# Stepwise changes to a minibinder against a bacterial Roadblock/LAMTOR2 domain-containing protein

Target sequence: MSQKQTVNEYQFKMAQHILQQLREAISPDYLGLVSTNGHSILSLASPGFVDTDAVASLAASSYAATRQLARLLTDSDFTMMFNEGKRLNVHIAQVSDNVLLVVCFRRVASIGKVRVLTNRAIGALSDAITRYDDKQGPRRSDGRYTESAGAAVDRMLHAEGASEDGTD

Starting minibinder, 76 residues: SKELYAKYSKWTLDELRNEMKRILAELRKSQDQIEDLEEEGSKAAKKEVKRLKAIQSHLADMFGSAYYVYGEKKAQ

Backbone model:
Amino acid sequence: MSQKQTVNEYQFKMAQHILQQLREAISPDYLGLVSTNGHSILSLASPGFVDTDAVASLAASSYAATRQLARLLTDSDFTMMFNEGKRLNVHIAQVSDNVLLVVCFRRVASIGKVRVLTNRAIGALSDAITRYDDKQGPRRSDGRYTESAGAAVDRMLHAEGASEDGTD
Amino acid sequence: SKELYAKYSKWTLDELRNEMKRILAELRKSQDQIEDLEEEGSKAAKKEVKRLKAIQSHLADMFGSAYYVYGEKKAQ
């Protein structure tokens, strides 16, 4: 019930594949696609990782509070937050208006590598799930496909930046 | 899946990228069709939605395999 209208069936499968690729690249303790309402859409967790539903709820609340702080201090939104812990780091980033990516990974992992690979995954996820099924409005609740399918795939695959082909 | 992986493993990065572009375009087009049919709601429309969703599921698996192989080749 909680996943209704957040992502459609093919978007869910694409997100699974993108998250599985990210999991293999950075070996996190937890990856989660979470609605901003705190519901877990999709999670991949190491065996024995605790209550993924509680993580989803708390991550969404924490991110919302951090966004309020950003608006107070900077008049703009944060698009990500990073919390460094003694054993685990927690990275929370906005994928779309209603969806967050939550990454929990060990402190000893390369923070730079994790940030680069997570940013690539965020771009791919954003392009894969931008359209929510909202039958009362435009087919994309946050705008039509922001770019052609070709340009979207190019961004998914070349998140490292600079020399990307900018044409549709 | 193992067959898709074996096929895509022989492809260049450019071929994989172009395949993913084709797949995403087809997924988007079929999703627009599904949404229109779901608003219609007839028995015939519901049957066509089921067929299109099965096609979408296969396309999403193809995308996932190509995406995975692309990432492996890019890391080399």

The target was a bacterial Roadblock/LAMTOR2 domain-containing protein, possibly just one domain of it. In the starting model, binder helix 3 lay along the target from Glu9 to Glu24. Binder helix 2 touched part of that stretch and also reached target Arg131, Arg139 and residues from Glu147 to Leu157.

All structures and binding effects were computed, and none was measured experimentally. Each variant was made from the working design, the best so far, and its changes were kept only if it was predicted to do better.

## 1. Position 21

The first variant changed binder lysine 21 to arginine. In helix 2, the lysine had packed against target Gly150 and Val153 and formed a salt bridge with Asp154. With arginine introduced, the predicted verdict for binding was improvement, and this became the working design.

Arginine kept the same contacts. Its broad guanidinium group may have paired better with the aspartate, though no new partner explained the gain.

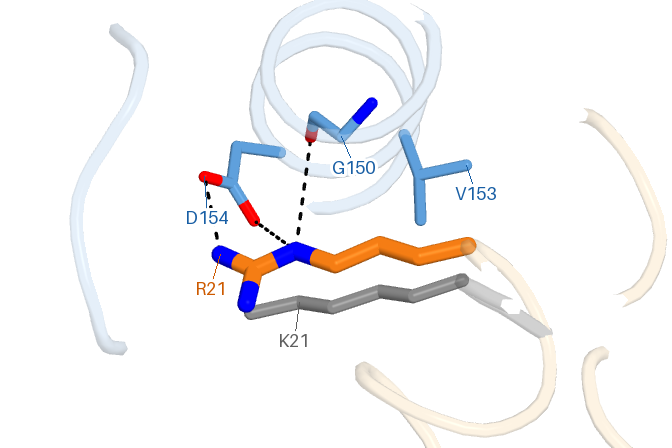
Lysine 21 to arginine beside target Gly150, Val153 and Asp154, with the old side chain gray, the new one orange and target residues blue. Each close-up shows one of several predicted models, with close polar atoms joined by dashes; the discussion ignores those that don't recur across predictions.

## 2. Positions 60 and 61

Two changes were made in helix 3, alanine 60 to valine and aspartate 61 to leucine. Ala60 had rested against target Lys13, while Asp61 made a salt bridge to that lysine and a hydrogen bond to His17. Upon these changes, the complex was predicted to form much less readily.

No reliable binding arrangement emerged. Leucine can make neither of the aspartate's polar bonds, a plausible cost, but its effect could not be separated from the valine's.

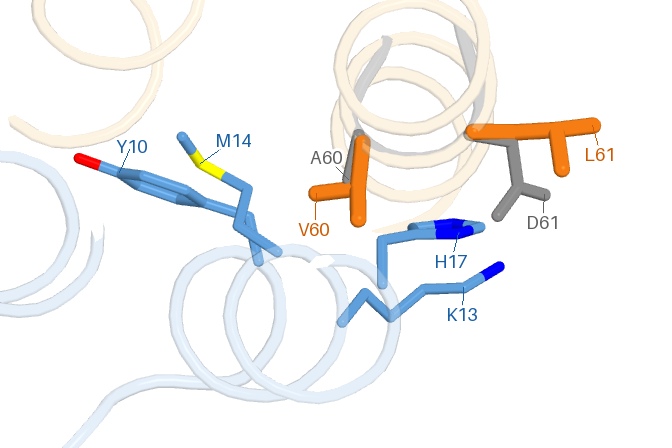
Alanine 60 to valine and aspartate 61 to leucine, overlaid near target Tyr10, Lys13, Met14 and His17.

## 3. Position 71

Glycine 71 to phenylalanine altered a helix 3 residue that had only grazed target Gln21. The binder with this change was a far weaker predicted hit than the working design.

Its placement on the target was uncertain. A large ring may not have fitted where there had been no side chain.

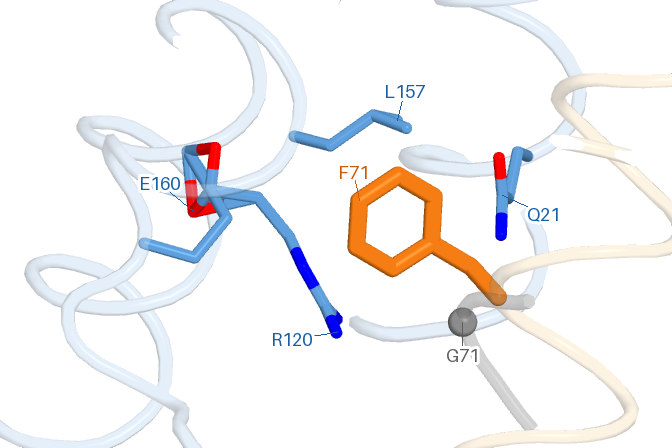
Glycine 71 to phenylalanine, with target Gln21, Arg120, Leu157 and Glu160.

## 4. Positions 20 and 31

This variant combined methionine 20 to alanine with glutamine 31 to tyrosine, both in helix 2. Met20 had packed on target Val153 and Leu157, and Gln31 on Asn8 and Tyr10. The modelled interface was plausibly much less stable afterward.

The binder had no well-defined position. Lost hydrophobic packing at 20, crowding at 31, or both could have been responsible.

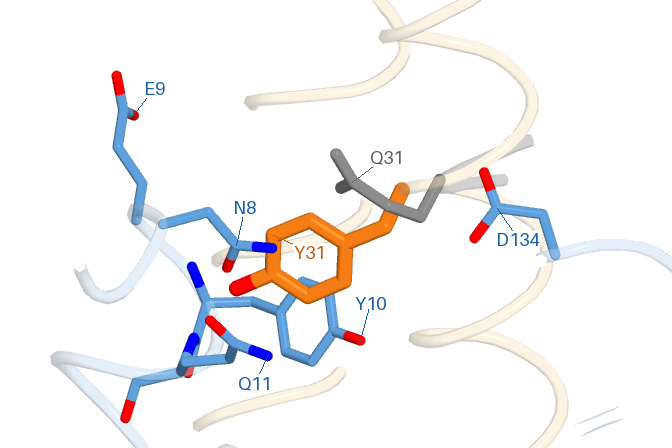
Glutamine 31 to tyrosine, overlaid near target Asn8, Glu9, Tyr10 and Gln11.

## 5. Position 68

Tyrosine 68 to phenylalanine removed one hydroxyl from helix 3. The tyrosine had leaned on target Gln21 and hydrogen-bonded to Glu24. For binding, the computed verdict was severe impairment.

The complex could not be modelled with confidence. These polar target residues probably suited a side chain with a polar tip better than a bare ring.

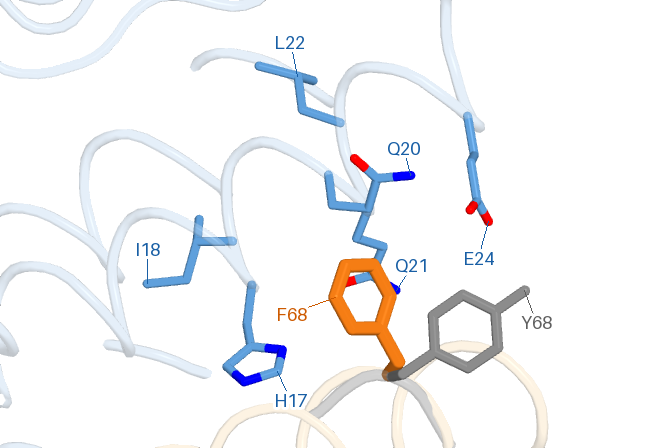
Tyrosine 68 to phenylalanine, overlaid near target His17, Gln21 and Glu24.

## 6. Position 60

Alanine 60 to glycine took away the methyl group that lay against target Lys13. The complex was then expected to form far less readily.

No dependable model of the pair resulted. Glycine offers no side chain for packing and tends to loosen helices, and either effect may have mattered in this central part of the interface.

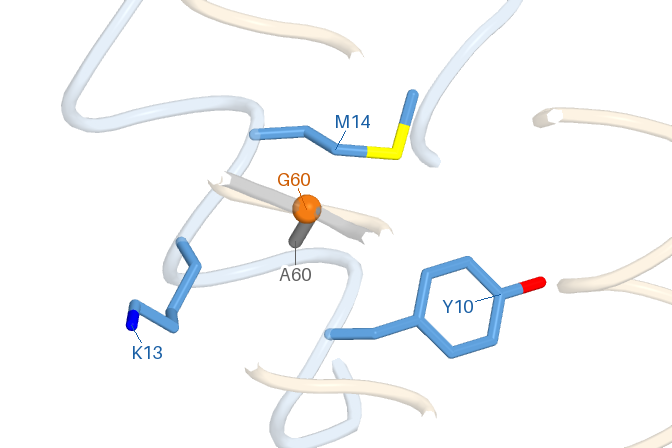
Alanine 60 to glycine, overlaid near target Tyr10, Lys13 and Met14.

## 7. Position 27

In helix 2, leucine 27 to tyrosine replaced a residue that packed against target Tyr10. This binder was predicted to be a much weaker hit than the working design.

How it would sit on the target was unresolved. The longer, flatter tyrosine may have been a poor substitute for a compact, branched side chain against the target's ring.

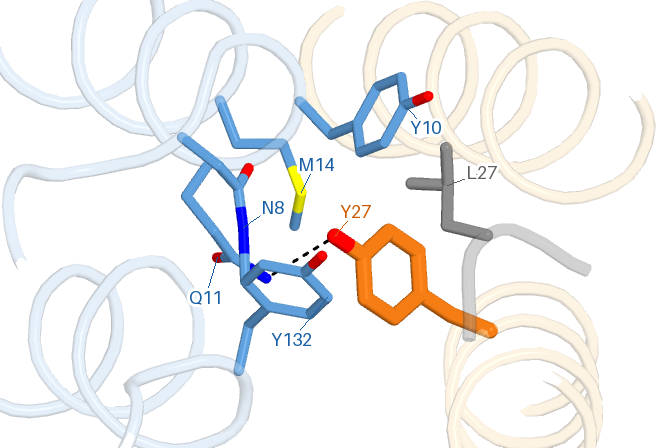
Leucine 27 to tyrosine, with target Asn8, Tyr10, Gln11 and Met14.

## 8. Positions 24 and 63

Leucine 24 to tyrosine, in helix 2, was paired with phenylalanine 63 to asparagine, in helix 3. Both original residues had touched target Met14, with Leu24 also contacting Ala149 and Val153, and Phe63 contacting Met156. After these changes, the predicted interface looked far less stable.

No convincing complex was obtained. Tyrosine may have overfilled its space, and asparagine put a small polar group against a hydrophobic patch, but neither was tested alone.

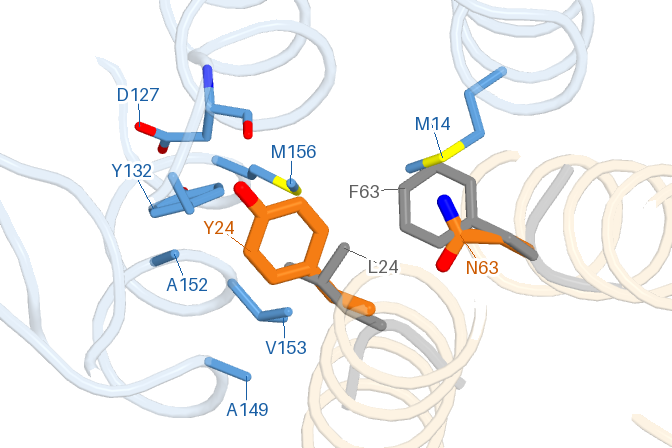
Leucine 24 to tyrosine and phenylalanine 63 to asparagine, overlaid near target Met14, Ala149, Val153 and Met156.

## 9. Positions 24 and 61

The changes were leucine 24 to phenylalanine and aspartate 61 to tyrosine. The leucine had packed on target Met14, Ala149 and Val153, and the aspartate had bonded to Lys13 and His17. With both rings introduced, binding was predicted to be heavily impaired.

The binder's position was again unclear. As in variants 8 and 2, respectively, added bulk at 24 or lost charge at 61 offered possible explanations.

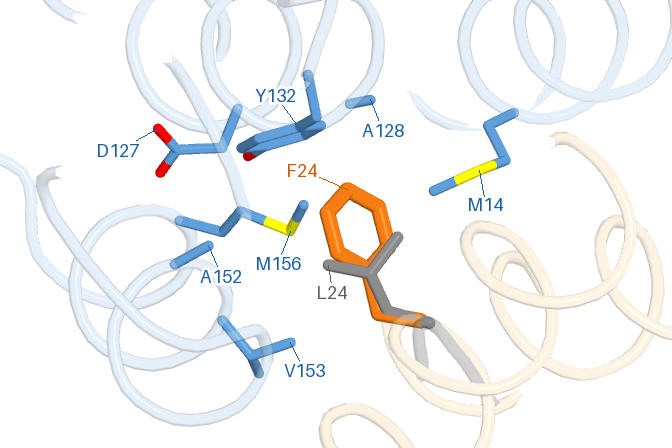
Leucine 24 to phenylalanine, overlaid near target Met14, Asp127, Tyr132 and Val153.

## 10. Positions 53 and 70

Lysine 53 to alanine and tyrosine 70 to histidine altered opposite ends of the helix 3 contact face. Lys53 had packed against target Glu9 and formed a salt bridge with it, while Tyr70 lay on Leu157. Upon these changes, the modelled complex formed much less readily.

There was no trustworthy arrangement to inspect. Alanine cannot pair with the glutamate, and histidine is a smaller, more polar partner for leucine, so either could have contributed.

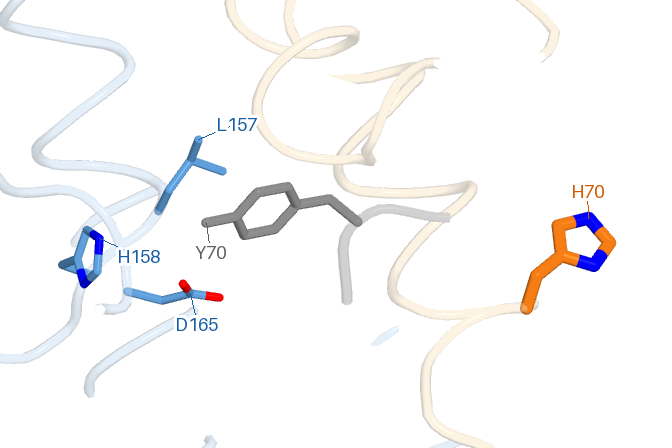
Tyrosine 70 to histidine, overlaid near target Leu157, His158 and Asp165.

## 11. Position 24

Leucine 24 to serine replaced the helix 2 side chain that contacted target Met14, Ala149 and Val153. The binder with serine was a stronger predicted hit and became the working design, retaining Arg21.

Ser24 only brushed target Met14 and Asp127, and the binder shifted. Binder Leu27 gained packing on target Met14, as did binder Phe63 on target Ile18. Meanwhile, binder Met20 left target Val153 and Leu157, and binder Arg21 left target Gly150. The smaller side chain probably let its neighbors settle onto the target helix, a reading consistent with the poor results of both variants carrying a ring here.

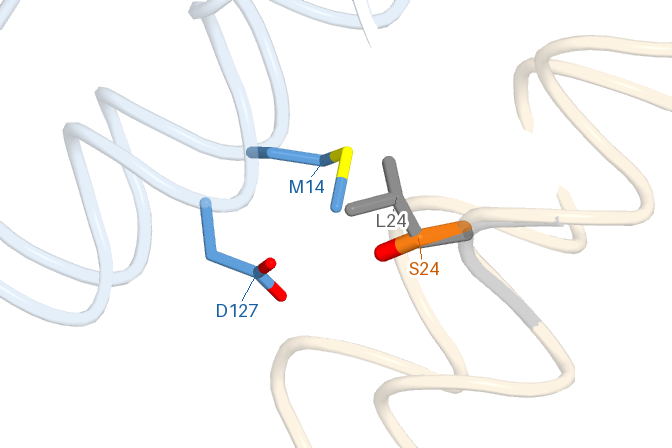
Leucine 24 to serine, overlaid beside target Met14 and Asp127.

## 12. Positions 60 and 61

Alanine 60 to valine was combined with aspartate 61 to tryptophan. Ala60 still lay on target Lys13, and Asp61 still bonded to Lys13 and His17. The resulting interface was computed to be much less stable.

Val60 touched target Lys13 and Met14, but Trp61 found no lasting partner. The binder moved, losing the packing of its Lys53 on target Glu9 and the hydrogen bond from its Ser57 to target Lys13. The extra hydrophobic contact apparently did not make up for the disrupted polar network.

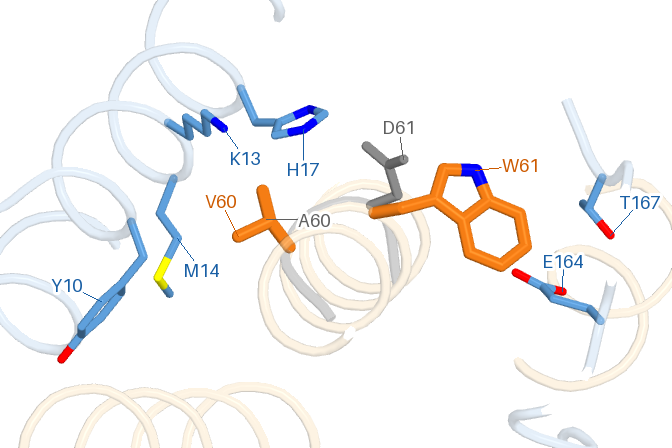
Alanine 60 to valine and aspartate 61 to tryptophan, overlaid near target Tyr10, Lys13, Met14 and His17.

## 13. Positions 26 and 27

This variant carried glutamate 26 to arginine and leucine 27 to methionine in helix 2. Glu26 had made no consistent target contact, whereas Leu27 packed on target Tyr10 and Met14. The predicted verdict for binding was strong impairment.

The model gave no clear placement. Flexible methionine may have fitted less snugly than leucine, although the charge reversal at 26 could also have been responsible.

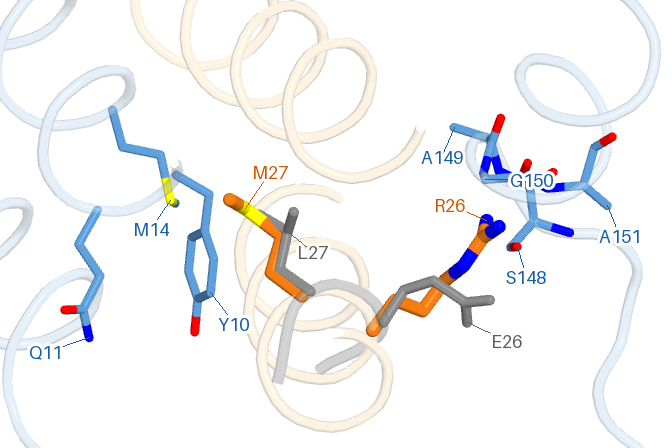
Glutamate 26 to arginine and leucine 27 to methionine, overlaid near target Tyr10, Gln11 and Met14.

## 14. Position 28

Arginine 28 to tyrosine removed a positive charge on helix 2 that sat close to another, target Arg131. Upon this change, the complex was predicted to form far less readily.

Tyr28 packed on target Gln11 and Arg131 and hydrogen-bonded to the backbone of Ala128. As the binder shifted, its Arg17 and Ser24 gained polar bonds to target Asp127, and its Leu27 reached target Gln11. However, binder Gln31 lost target Tyr10, and binder Lys53 lost both its packing and its salt bridge with target Glu9. Those established contacts were probably worth more than the new ones.

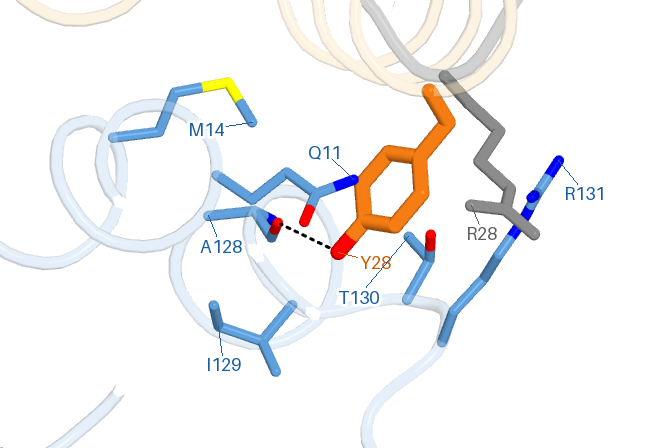
Arginine 28 to tyrosine, overlaid near target Gln11, Ala128, Thr130 and Arg131.

## 15. Positions 60 and 68

Alanine 60 to valine was paired with tyrosine 68 to lysine. The old residues had packed on target Lys13 and Gln21, respectively. This binder was a comparable predicted hit to the working design, and neither change was kept.

Val60 contacted target Tyr10, Lys13 and Met14, while Lys68 came only lightly against Gln21 and Glu24. Binder Lys53 lost its packing on target Glu9, and binder Ser57 and Asp61 lost their bonds to target Lys13. Gains and losses may have balanced. Valine was evidently tolerable in this pairing, which cast more suspicion on the position 61 replacements in variants 2 and 12.

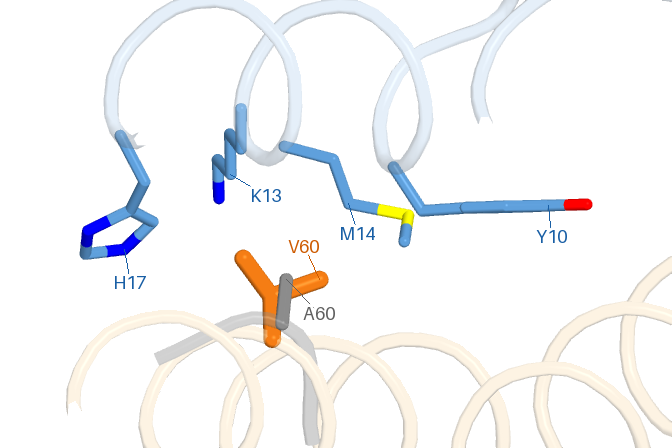
Alanine 60 to valine, overlaid near target Tyr10, Lys13, Met14 and His17.

## 16. Position 64

Glycine 64 to threonine added a side chain where helix 3 had just skimmed target His17. The modelled interface was plausibly far less stable as a result.

No settled complex emerged. The helices may have passed too closely here to admit a branched side chain.

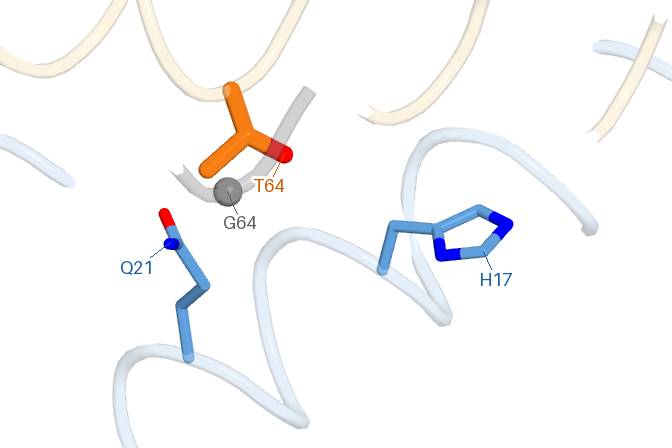
Glycine 64 to threonine, with target His17 and Gln21.

## 17. Positions 49 and 68

Valine 49 to isoleucine accompanied tyrosine 68 to lysine, both in helix 3. Val49 had no persistent target contact, and Tyr68 packed on target Gln21. With these introduced, the predicted verdict was improved binding, and both joined the working design.

The binder shifted, with Lys68 packing on target Gln21 and Ile49 still making no regular contact. Lysine, like tyrosine and unlike phenylalanine, has a polar tip that may suit this surface, while isoleucine could have acted within the binder. The contacts did not explain the gain, and neither change could be credited alone.

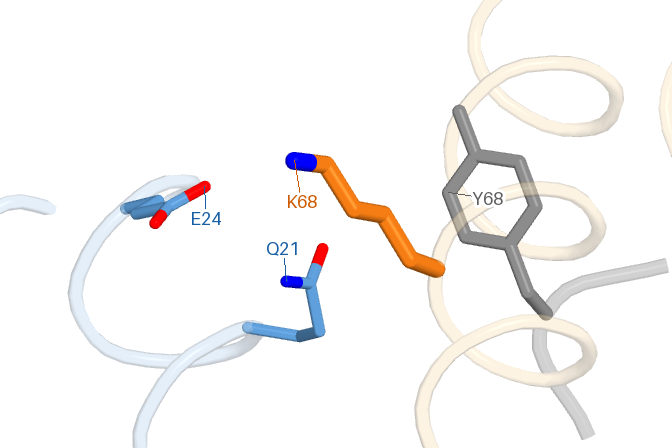
Tyrosine 68 to lysine, with target Gln21 and Glu24.

## 18. Position 28

Arginine 28 to tyrosine was tried on the updated working design, where the arginine hydrogen-bonded to the backbone of target Asp127. The complex was predicted to form much less readily.

The binder adopted a different arrangement, with Tyr28 packing on target Gln11 and Arg131 and hydrogen-bonding to the backbone of Thr130. As in variant 14, the ring seemed to gain local contacts at the expense of the overall fit.

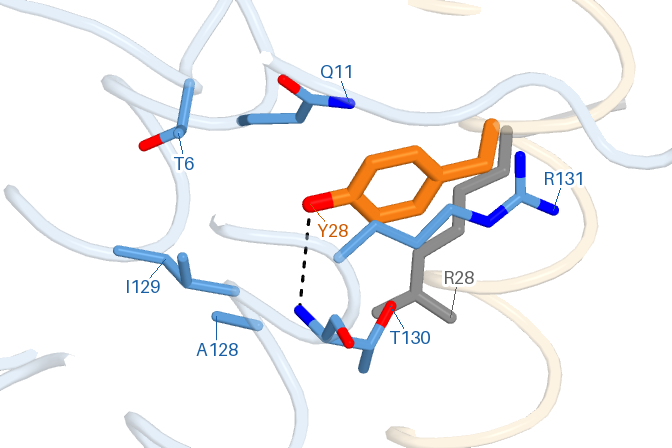
Arginine 28 to tyrosine, overlaid near target Gln11, Ala128, Thr130 and Arg131.

## The resulting design

Variant 17 was the best overall, carrying lysine 21 to arginine, leucine 24 to serine, valine 49 to isoleucine and tyrosine 68 to lysine. It was predicted to bind far better than the starting design, with a confidently modelled interface.

Final sequence: SKELYAKYSKWTLDELRNEMRRISAELRKSQDQIEDLEEEGSKAAKKEIKRLKAIQSHLADMFGSAYKVYGEKKAQ

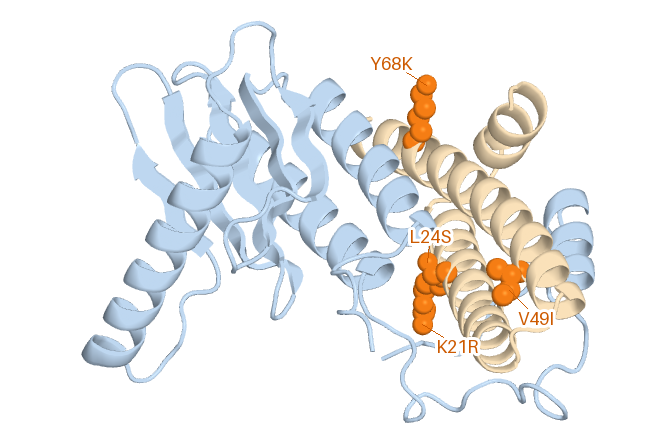
The whole final complex, with the target pale blue, the binder pale orange and side chains that differ from the start as orange spheres.

## What the predictions favored for this target

The predictions favored a binder seated on the target helix from Glu9 to Gln21. Hydrophobic packing came from binder Leu27 on target Tyr10 and Met14, binder Phe63 on target Met14 and Ile18, and binder Tyr67 on target Ile18, Gln21 and Ala124. Binder Gln31 and Gln56 also lay against target Tyr10. The starting contacts with target residues 147 to 157 were absent from the final interface.

The favored polar contacts paired a positive residue at binder 53 with target Glu9, and a small hydroxyl at binder 57 and an acid at binder 61 with target Lys13. That acid also bonded to target His17, and binder Arg28 reached the backbone of target Asp127. Binder position 68, beside target Gln21, suited a side chain with a polar tip.

Small residues were favored elsewhere on the binder: serine at 24, alanine at 60, and glycine at 64 and 71. The single changes to avoid were tyrosine at 27 or 28, glycine at 60, threonine at 64, and phenylalanine at 68 or 71. Rings at 24, large uncharged residues at 61, and loss of Lys53 or Phe63 also looked unfavorable, though that evidence came only from paired changes.